# Side-chain requirements of a minibinder for an Acinetobacter isomerase

The binder covers a surface of Acinetobacter 5-carboxymethyl-2-hydroxymuconate Delta-isomerase made up of the amino terminus, several loops, and neighbouring helix and strand segments. Charged side chains, most of them basic, lie there among small residues and exposed backbone.

Target sequence: MPHIIVEQSANLKNIDAIDLLTELNHALFASGSVAHIDEIKSRLRIDDDFVIGSGNHHQAYIHVKIHLLSGRTFEQKQKISECVMQRLKQYKFFNADQLELQLCVELIEMDREFYIKTKLNLN

Starting sequence of the 93-residue minibinder: SIEEEYEEALSEKAREVLERAAEVLAEKGLEFDPLEFFRLALESDDEGDDVYRYYRARGFSKKDAEKVLQIALYMFEGELEKFENVDLEEFFR

Predicted starting complex, target first:
């Protein structure tokens, strides 16, 4: 762990998912959150069925959920969220439809005592 | 060597922070070796979880193990020197 889950509205077209996820992994790493960047796992999900407010199709969202283990200080968590948000704000979304894009970053703690991970070599 | 990595990775001030932490924890009856801590942190996965679990198993309370973990996380940031002016007795209270 950590895990980054990006959920986007489907009307936001032509996102290079690997490039965006790579940039977000680097932002999370640059915040000093982990010893090794390979701990960070990220994915992009497209919400085909979505509504913003009353159904205005000139709006879109990107919602980034950052799942972290417990034990960090408030300041460390704020720094992580801000580093990710700043990288997301600077990311170039090539969008010809003049969408209003809502950028959302949420930090979610998991209790360390209820999380298990291991590595397995499948050879 | 691990001693060489320790001296190369951490400034003198950062190493002094760990030595002060060892002194404070020893006063609480808790064993903390800066070099052992450094090795654990370097090899840790899952956001320093090996550090947290190691010290929990050595009789550190959840609170004290979380404080040791916070030091490891600041070390990953390269900001351990920020503890230079922190009252570590207060930090570990």
């Amino acid at each position: 762990m950590p895990h980054i889950i990006v959920e986007q509205s489907a009307n936001l077209k032509n996102i290079d998912a690997i490039d965006l996820l790579t940039e977000l992994n680097h932002a999370l790493f640059a915040s000093g959150s982990v010893a090794h960047i390979d701990e960070i796992k990220s994915r992009l999900r497209i919400d085909d069925d979505f509504v913003i407010g009353s159904g205005n199709h000139h709006q879109a969202y990107i919602h980034v959920k950052i799942h972290l283990l417990s034990g960090r200080t408030f300041e460390q968590k704020q720094k992580i969220s801000e580093c990710v948000m700043q990288r997301l704000k600077q990311y170039k979304f090539f969008n010809a439809d003049q969408l209003e894009l809502q950028l959302c970053v949420e930090l979610i703690e998991m209790d360390r005592e209820f999380y298990i991970k291991t590595k397995l070599n499948l050879n | 060597s691990i001693e060489e990595e320790y001296e190369e990775a951490l400034s003198e001030k950062a190493r002094e922070v760990l030595e002060r932490a060892a002194e404070v924890l020893a006063e609480k009856g808790l064993e903390f070796d800066p070099l052992e801590f450094f090795r654990l942190a370097l090899e840790s996965d899952d956001e320093g979880d090996d550090v947290y679990r190691y010290y929990r198993a050595r009789g550190f309370s959840k609170k004290d193990a979380e404080k040791v973990l916070q030091i490891a996380l600041y070390m990953f940031e390269g900001e351990l020197e920020k503890f230079e002016n922190v009252d570590l007795e207060e930090f570990f209270r």

The binder initially sets an acidic loop, Asp45 to Glu47, against the target's Met1, Arg72 and Lys117. Its fourth helix meets target Arg112 and Glu113, and its fifth runs past target Gly71 to Lys79. All structures and effects described here are computed, and none has been confirmed by experiment. Each step is compared with the reference, the best design up to that point. Mutated positions always belong to the binder.

## His62 and Val76

Histidine in place of Lys62, with valine in place of Phe76, is expected to weaken the complex. In the reference, both on the fifth helix, Lys62 only grazes target Glu113, while Phe76 rests on target Val34 and Ala35. Valine may be too short for that patch, but the variant has no reliable pose and the two effects cannot be separated. Neither mutation is kept.

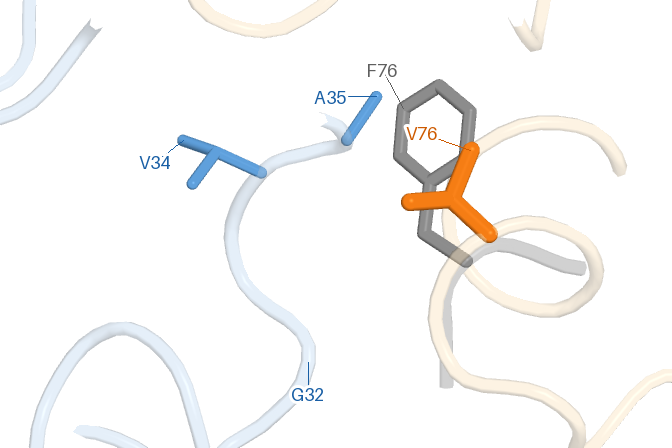
Valine in place of Phe76, overlaid on the earlier pose near target Gly32, Val34 and Ala35, with the old side chain gray, the new one orange and target residues blue. These views use one predicted model apiece and draw its polar contacts as dashes; the text goes by what most predictions agree on, which may be fewer bonds.

## Met47

With methionine in place of Glu47, predicted binding falls below the reference. The loop glutamate lies against target Met1, Pro2, Leu68 and Leu69, hydrogen-bonds to the backbone of that Leu69, and forms a salt bridge with target Arg72. Methionine offers length without charge, which may be why no dependable pose emerges. Glu47 stays.

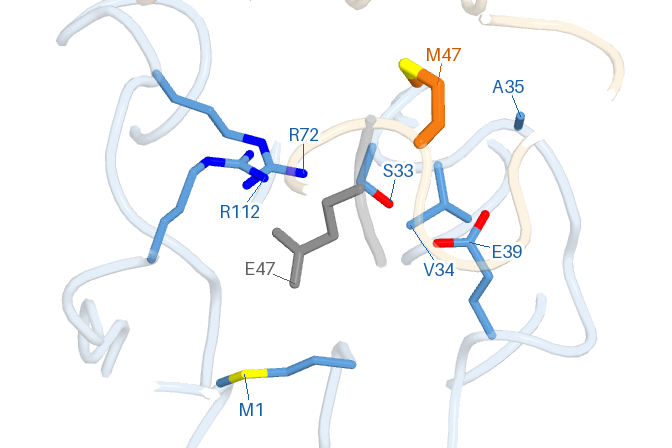
Methionine in place of Glu47, overlaid on the earlier pose near target Met1, Glu39, Arg72 and Arg112.

## Phe48

Once phenylalanine stands in place of Gly48, the modelled interaction is strengthened. The loop glycine merely brushes target Arg112, and the ring adds only light contact with target Ala35. The benefit may be indirect, since the fifth helix gains packing against target Gly71, Arg72 and Gln76. This variant becomes the reference.

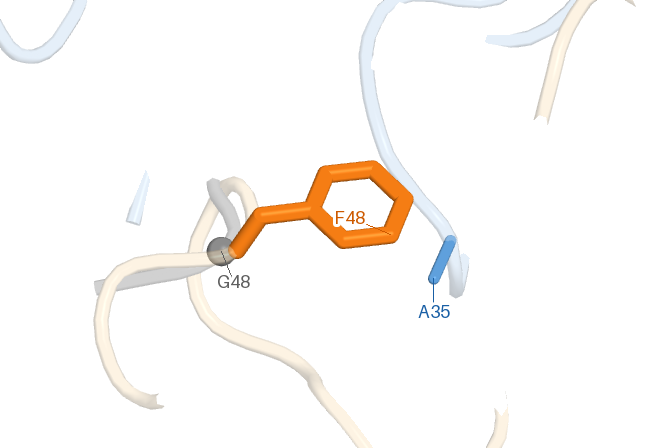
Phenylalanine in place of Gly48, beside target Ala35.

## Ser77

With serine in place of Glu77, predicted engagement with the target intensifies. The glutamate, on the fifth helix, leans on target Gly32, whereas serine makes no lasting contact. A smaller residue may let the binder settle differently: its acidic loop gains contacts with target Met1, Ala35 and His36, though it loses two salt bridges. Ser77 is carried forward.

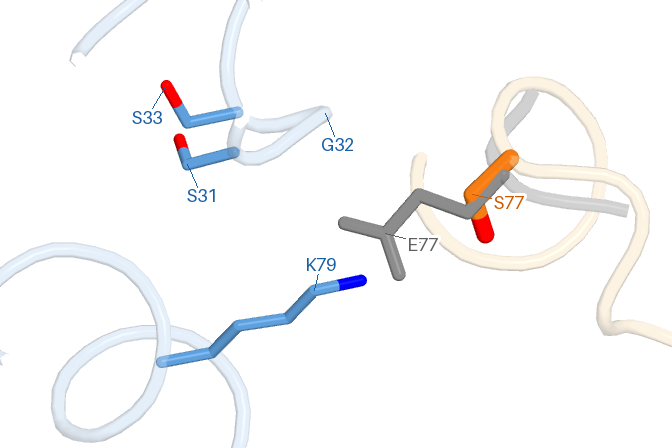
Serine in place of Glu77, near target Ser31, Gly32, Ser33 and Lys79.

## Arg62 and Glu73

Arginine in place of Lys62, with glutamate in place of Leu73, is expected to weaken the complex greatly. Arg62 gains a salt bridge to target Asp111. Glu73, on the fifth helix, retains the leucine's packing on target Arg72 and Gln76, reaches target Gly32 and Ser33, and pairs with the arginine's charge. These favorable-looking contacts do not explain the decline, although the acidic loop loses its recent gains. The pair is discarded.

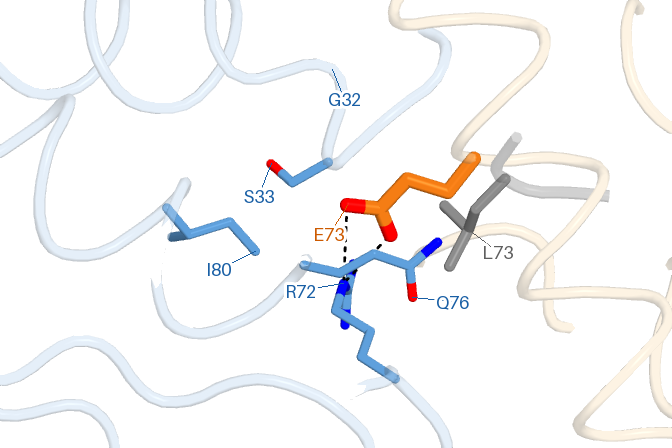
Glutamate in place of Leu73, among target Gly32, Ser33, Arg72, Gln76 and Ile80.

## Arg42 and Arg62

With arginine in place of both Leu42 and Lys62, predicted binding is essentially unchanged. Position 42, on the third helix, has no steady target contact with either residue. Arg62 bridges to target Asp111 and lies against target Glu113, yet the pair brings no net benefit and the reference stands.

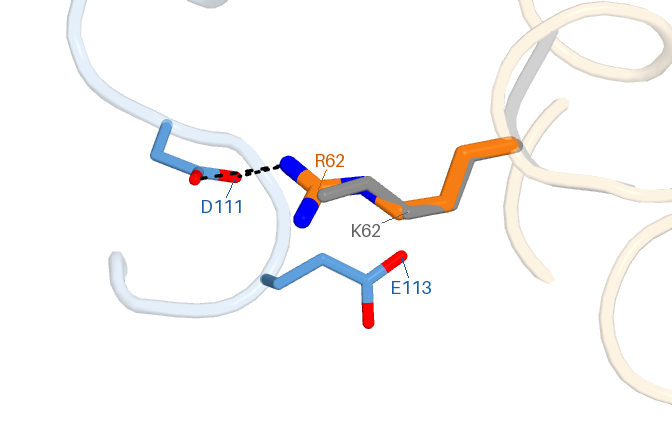
Arginine in place of Lys62, beside target Asp111 and Glu113.

## Arg42 and Glu73

Once arginine is in place of Leu42 and glutamate in place of Leu73, the modelled interaction is severely undermined. Arg42 again finds no partner. Glu73 bonds to target Ser33 and Arg72, while the acidic loop again loses contacts with target Met1, Ala35 and His36. Because the two arginines were tolerated together, Glu73 seems the likelier liability in this background. Neither mutation is retained.

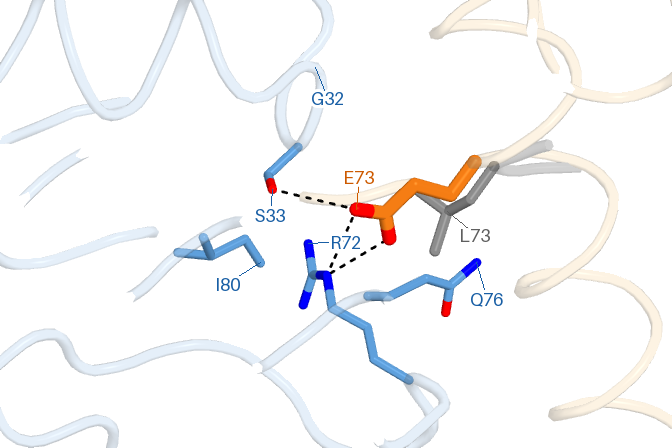
Glutamate in place of Leu73, near target Ser33, Arg72 and Gln76.

## Ile40 and Glu73

With isoleucine in place of Leu40 and glutamate in place of Leu73, predicted engagement intensifies. Neither residue at position 40, on the third helix, holds a target contact. Glu73 again pairs with target Arg72, and binder Leu42 and Ser44 gain backbone hydrogen bonds to target His36.

The contacts closely resemble those of the Arg62 and Glu73 variant, so they do not explain the reversal. Isoleucine may adjust the binder's internal packing to suit the glutamate, but it is never tested alone. Both mutations enter the reference.

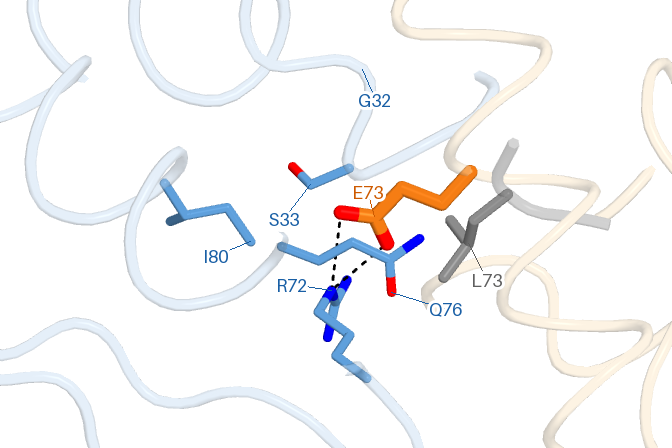
Glutamate in place of Leu73, with target Gly32, Ser33, Arg72 and Gln76.

## Ile69

Isoleucine in place of Leu69 is expected to weaken the complex sharply. This fifth-helix leucine fits against target Gly71 and Arg112, and the variant cannot be docked with confidence. The two residues are isomers, so shape probably matters: isoleucine branches nearer the backbone and suits helices less well. The leucine remains.

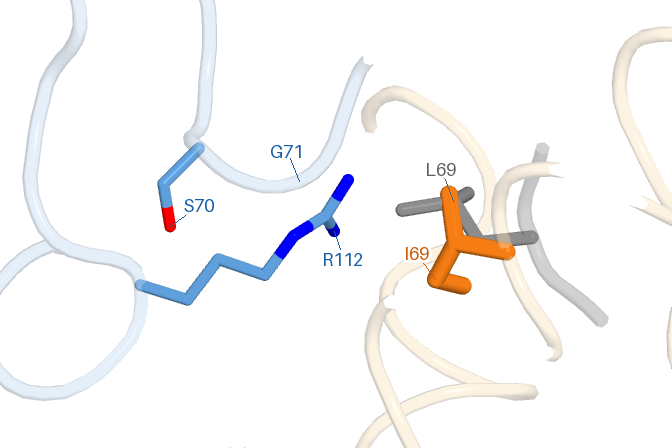
Isoleucine in place of binder Leu69, overlaid on the earlier pose near target Ser70, Gly71 and Arg112.

## Arg62 and Leu64

With arginine in place of Lys62 and leucine in place of Asp64, predicted binding stays about level. Arginine turns the lysine's glancing contacts into salt bridges with target Asp111 and Glu113, while position 64, on the same helix, stays clear of the target. The bridges may add little, or the leucine may offset them. The reference is unchanged.

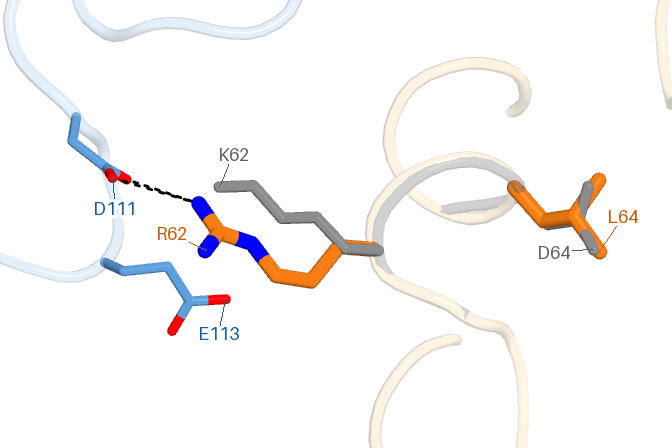
Arginine in place of Lys62 and leucine in place of Asp64, with target Asp111 and Glu113.

## Arg62 and Glu86

Once arginine is in place of Lys62 and glutamate in place of Val86, the modelled interaction is strengthened. Arg62 lies along target Glu113 and forms a salt bridge with it. Loop position 86 has no stable target contact before or after. Since earlier pairs containing Arg62 brought no gain, arginine alone cannot be credited. Both mutations are adopted.

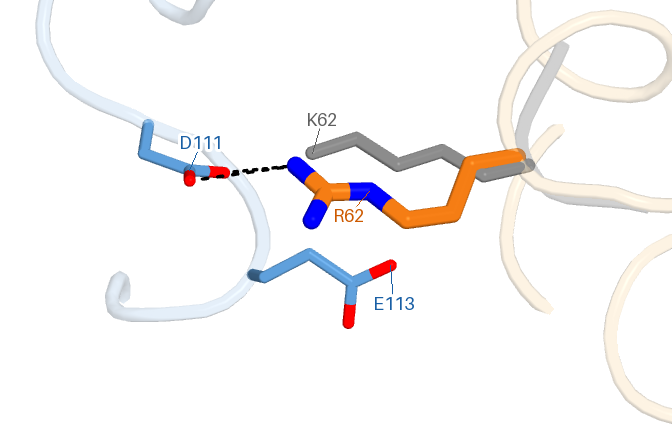
Arginine in place of Lys62, near target Asp111 and Glu113.

## Arg52 and Thr53

With arginine in place of Tyr52 and threonine in place of Arg53, predicted engagement fades markedly. On the fourth helix, Tyr52 covers target Arg112 and Glu113 and hydrogen-bonds to the latter, while Arg53 only skims target Arg112 and Tyr115. No reliable pose results. Exchanging the ring for a positive charge beside Arg112 is a plausible cause, though threonine may contribute. Both are rejected.

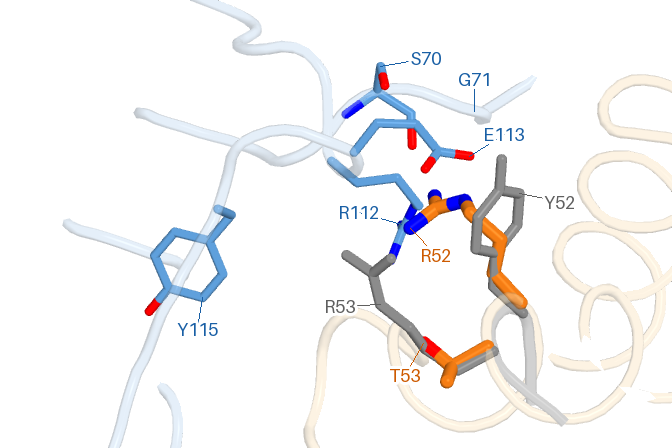
Arginine in place of Tyr52 and threonine in place of Arg53, overlaid on the earlier pose near target Arg112, Glu113 and Tyr115.

## Asp62 and Phe73

Aspartate in place of Arg62, with phenylalanine in place of Glu73, is expected to weaken the complex greatly. The pair removes the charges that complement target Glu113 and Arg72, and aspartate would face an acidic patch. With no trustworthy pose, repulsion there remains an inference. The reference stands.

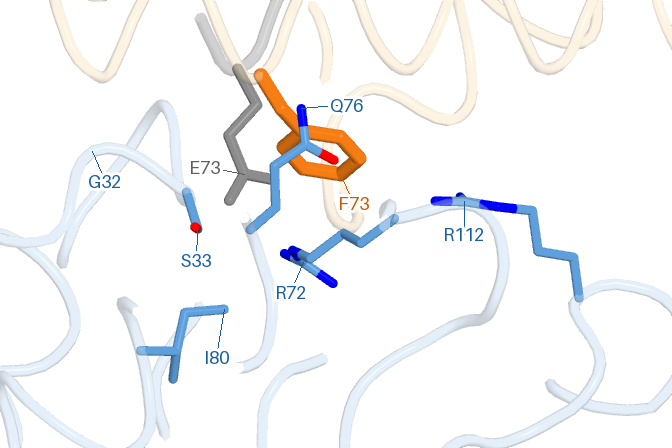
Phenylalanine in place of Glu73, with target Gly32, Ser33, Arg72 and Gln76.

## Phe77

With phenylalanine in place of Ser77, predicted binding drops far below the reference. Serine sits just within reach of target Ser31, Gly32 and Lys79, and the variant lacks a credible pose. The ring probably crowds this spot, consistent with the earlier preference for serine over glutamate. Ser77 stays.

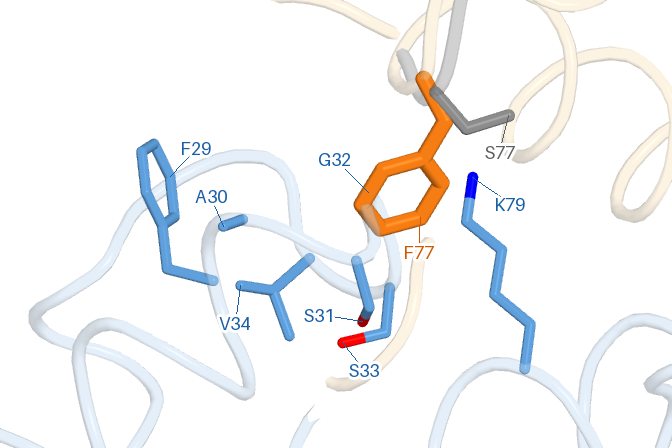
Phenylalanine in place of Ser77, overlaid on the earlier pose near target Ser31, Gly32 and Lys79.

## Ala62

Once alanine is in place of Arg62, the modelled interaction is severely undermined. The packing and salt bridge with target Glu113 vanish, and binder Asp46 loses packing on target Tyr115 and Lys117. This single mutation suggests that position 62 needs a long basic side chain, without showing that arginine surpasses lysine. Arg62 is kept.

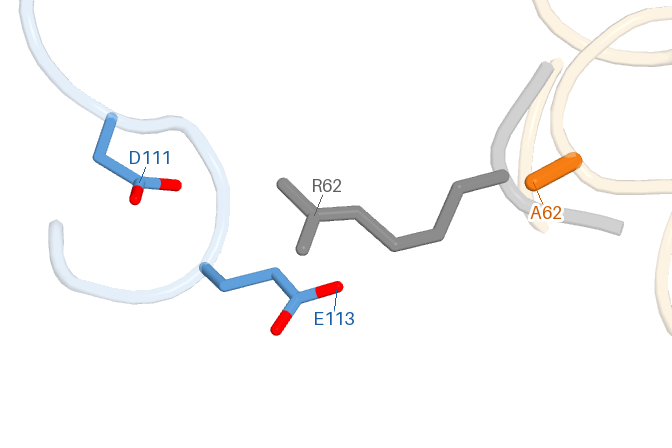
Alanine in place of Arg62, near target Asp111 and Glu113.

## Asn53 and Phe73

With asparagine in place of Arg53 and phenylalanine in place of Glu73, predicted engagement fades. Asn53 gives up the arginine's faint contacts. Phe73 still rests on target Ser33, Arg72 and Gln76 but cannot form the salt bridge, and binder Glu47 also loses packing on that arginine. A looser hold on Arg72 may be responsible, though neither mutation is isolated. Both are set aside.

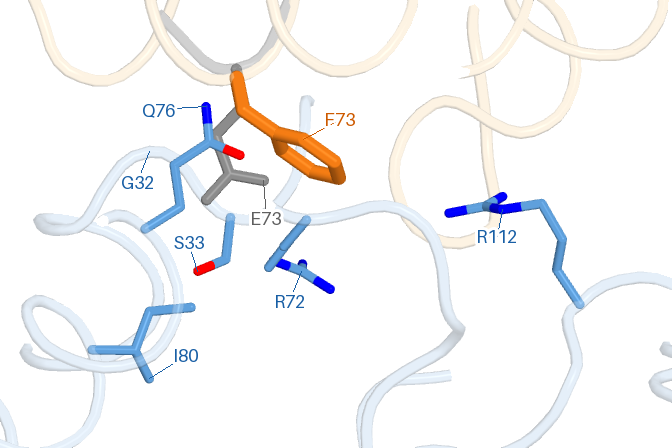
Phenylalanine in place of Glu73, beside target Ser33, Arg72 and Gln76.

## Phe46 and Lys66

Phenylalanine in place of Asp46, with lysine in place of Glu66, is expected to weaken the complex sharply. The loop aspartate hydrogen-bonds to target Tyr115 and the Met1 backbone and pairs with target Lys117, none of which a phenyl ring can reproduce. Glu66, on the fifth helix, touches target Gly71, where lysine would add positive charge near target Arg72. Either could account for the lack of a dependable pose, and neither is kept.

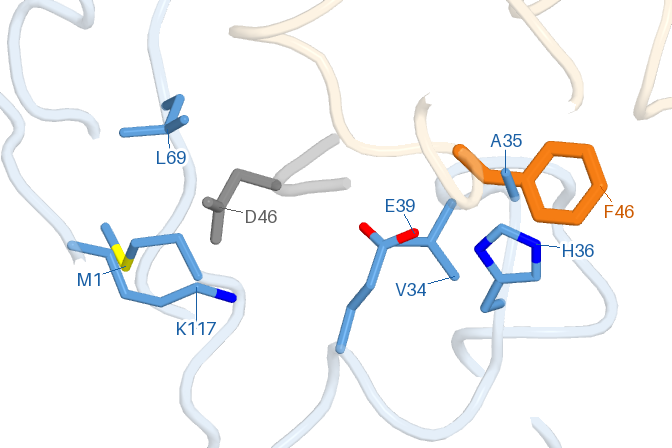
Phenylalanine in place of Asp46, overlaid on the earlier pose near target Met1, Glu39 and Lys117.

## Tyr48

With tyrosine in place of Phe48, predicted binding is far weaker than in the reference. Phe48 by now lies on target Ser33, Val34 and Ala35. Tyrosine preserves this packing and adds hydrogen bonds to the backbone of target Gly32 and Val34. However, binder Ser44, Leu69 and Phe76 each lose a contact, so accommodating the hydroxyl may displace the wider interface. Phe48 remains.

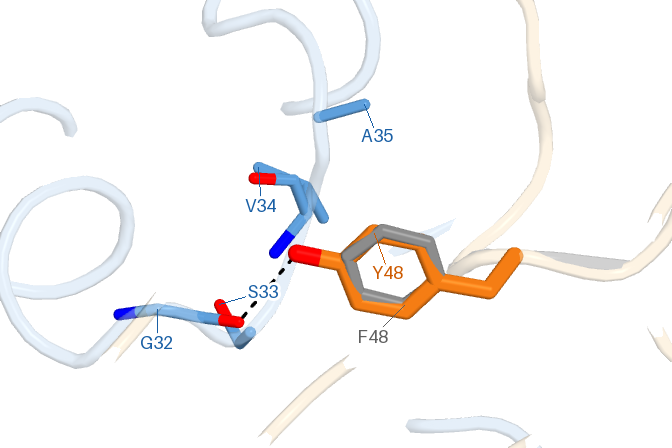
Tyrosine in place of Phe48, against target Gly32, Ser33, Val34 and Ala35.

## The resulting design and the target's preferences

The best design carries Ile40, Phe48, Arg62, Glu73, Ser77 and Glu86. It is predicted to bind far better than the starting design, with a confidently modelled interface.

Final sequence: SIEEEYEEALSEKAREVLERAAEVLAEKGLEFDPLEFFRIALESDDEFDDVYRYYRARGFSRKDAEKVLQIAEYMFSGELEKFENEDLEEFFR

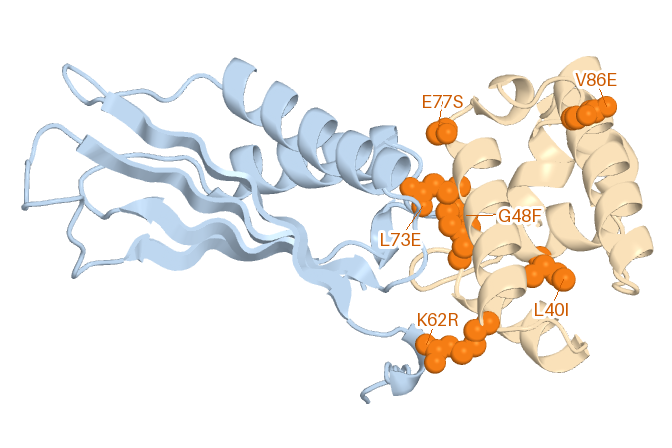
The whole final complex, with the target pale blue, the binder pale orange and side chains that differ from the start as orange spheres.

The predictions favor an acidic binder loop, with Asp46 against target Met1, Tyr115 and Lys117, and Glu47 against target Arg72. Beside it, they favor phenylalanine at position 48 over target Ser33 to Ala35, a patch that binder Phe76 also touches. Around target Arg112 and Glu113, they favor leucine at binder position 69 and a long basic residue at 62, with less direct support for Tyr52. Binder position 77 fares best when small. Glu73 complements target Arg72 but is favored only alongside Ile40, and the contribution of binder Glu86 is unresolved.

The same predictions argue against removing the loop's charges, shortening residue 62, using isoleucine at 69, adding bulk at 77 or adding a hydroxyl at 48. They also caution against judging a mutation by its own new salt bridge or hydrogen bond, since such gains can coincide with losses elsewhere on this surface.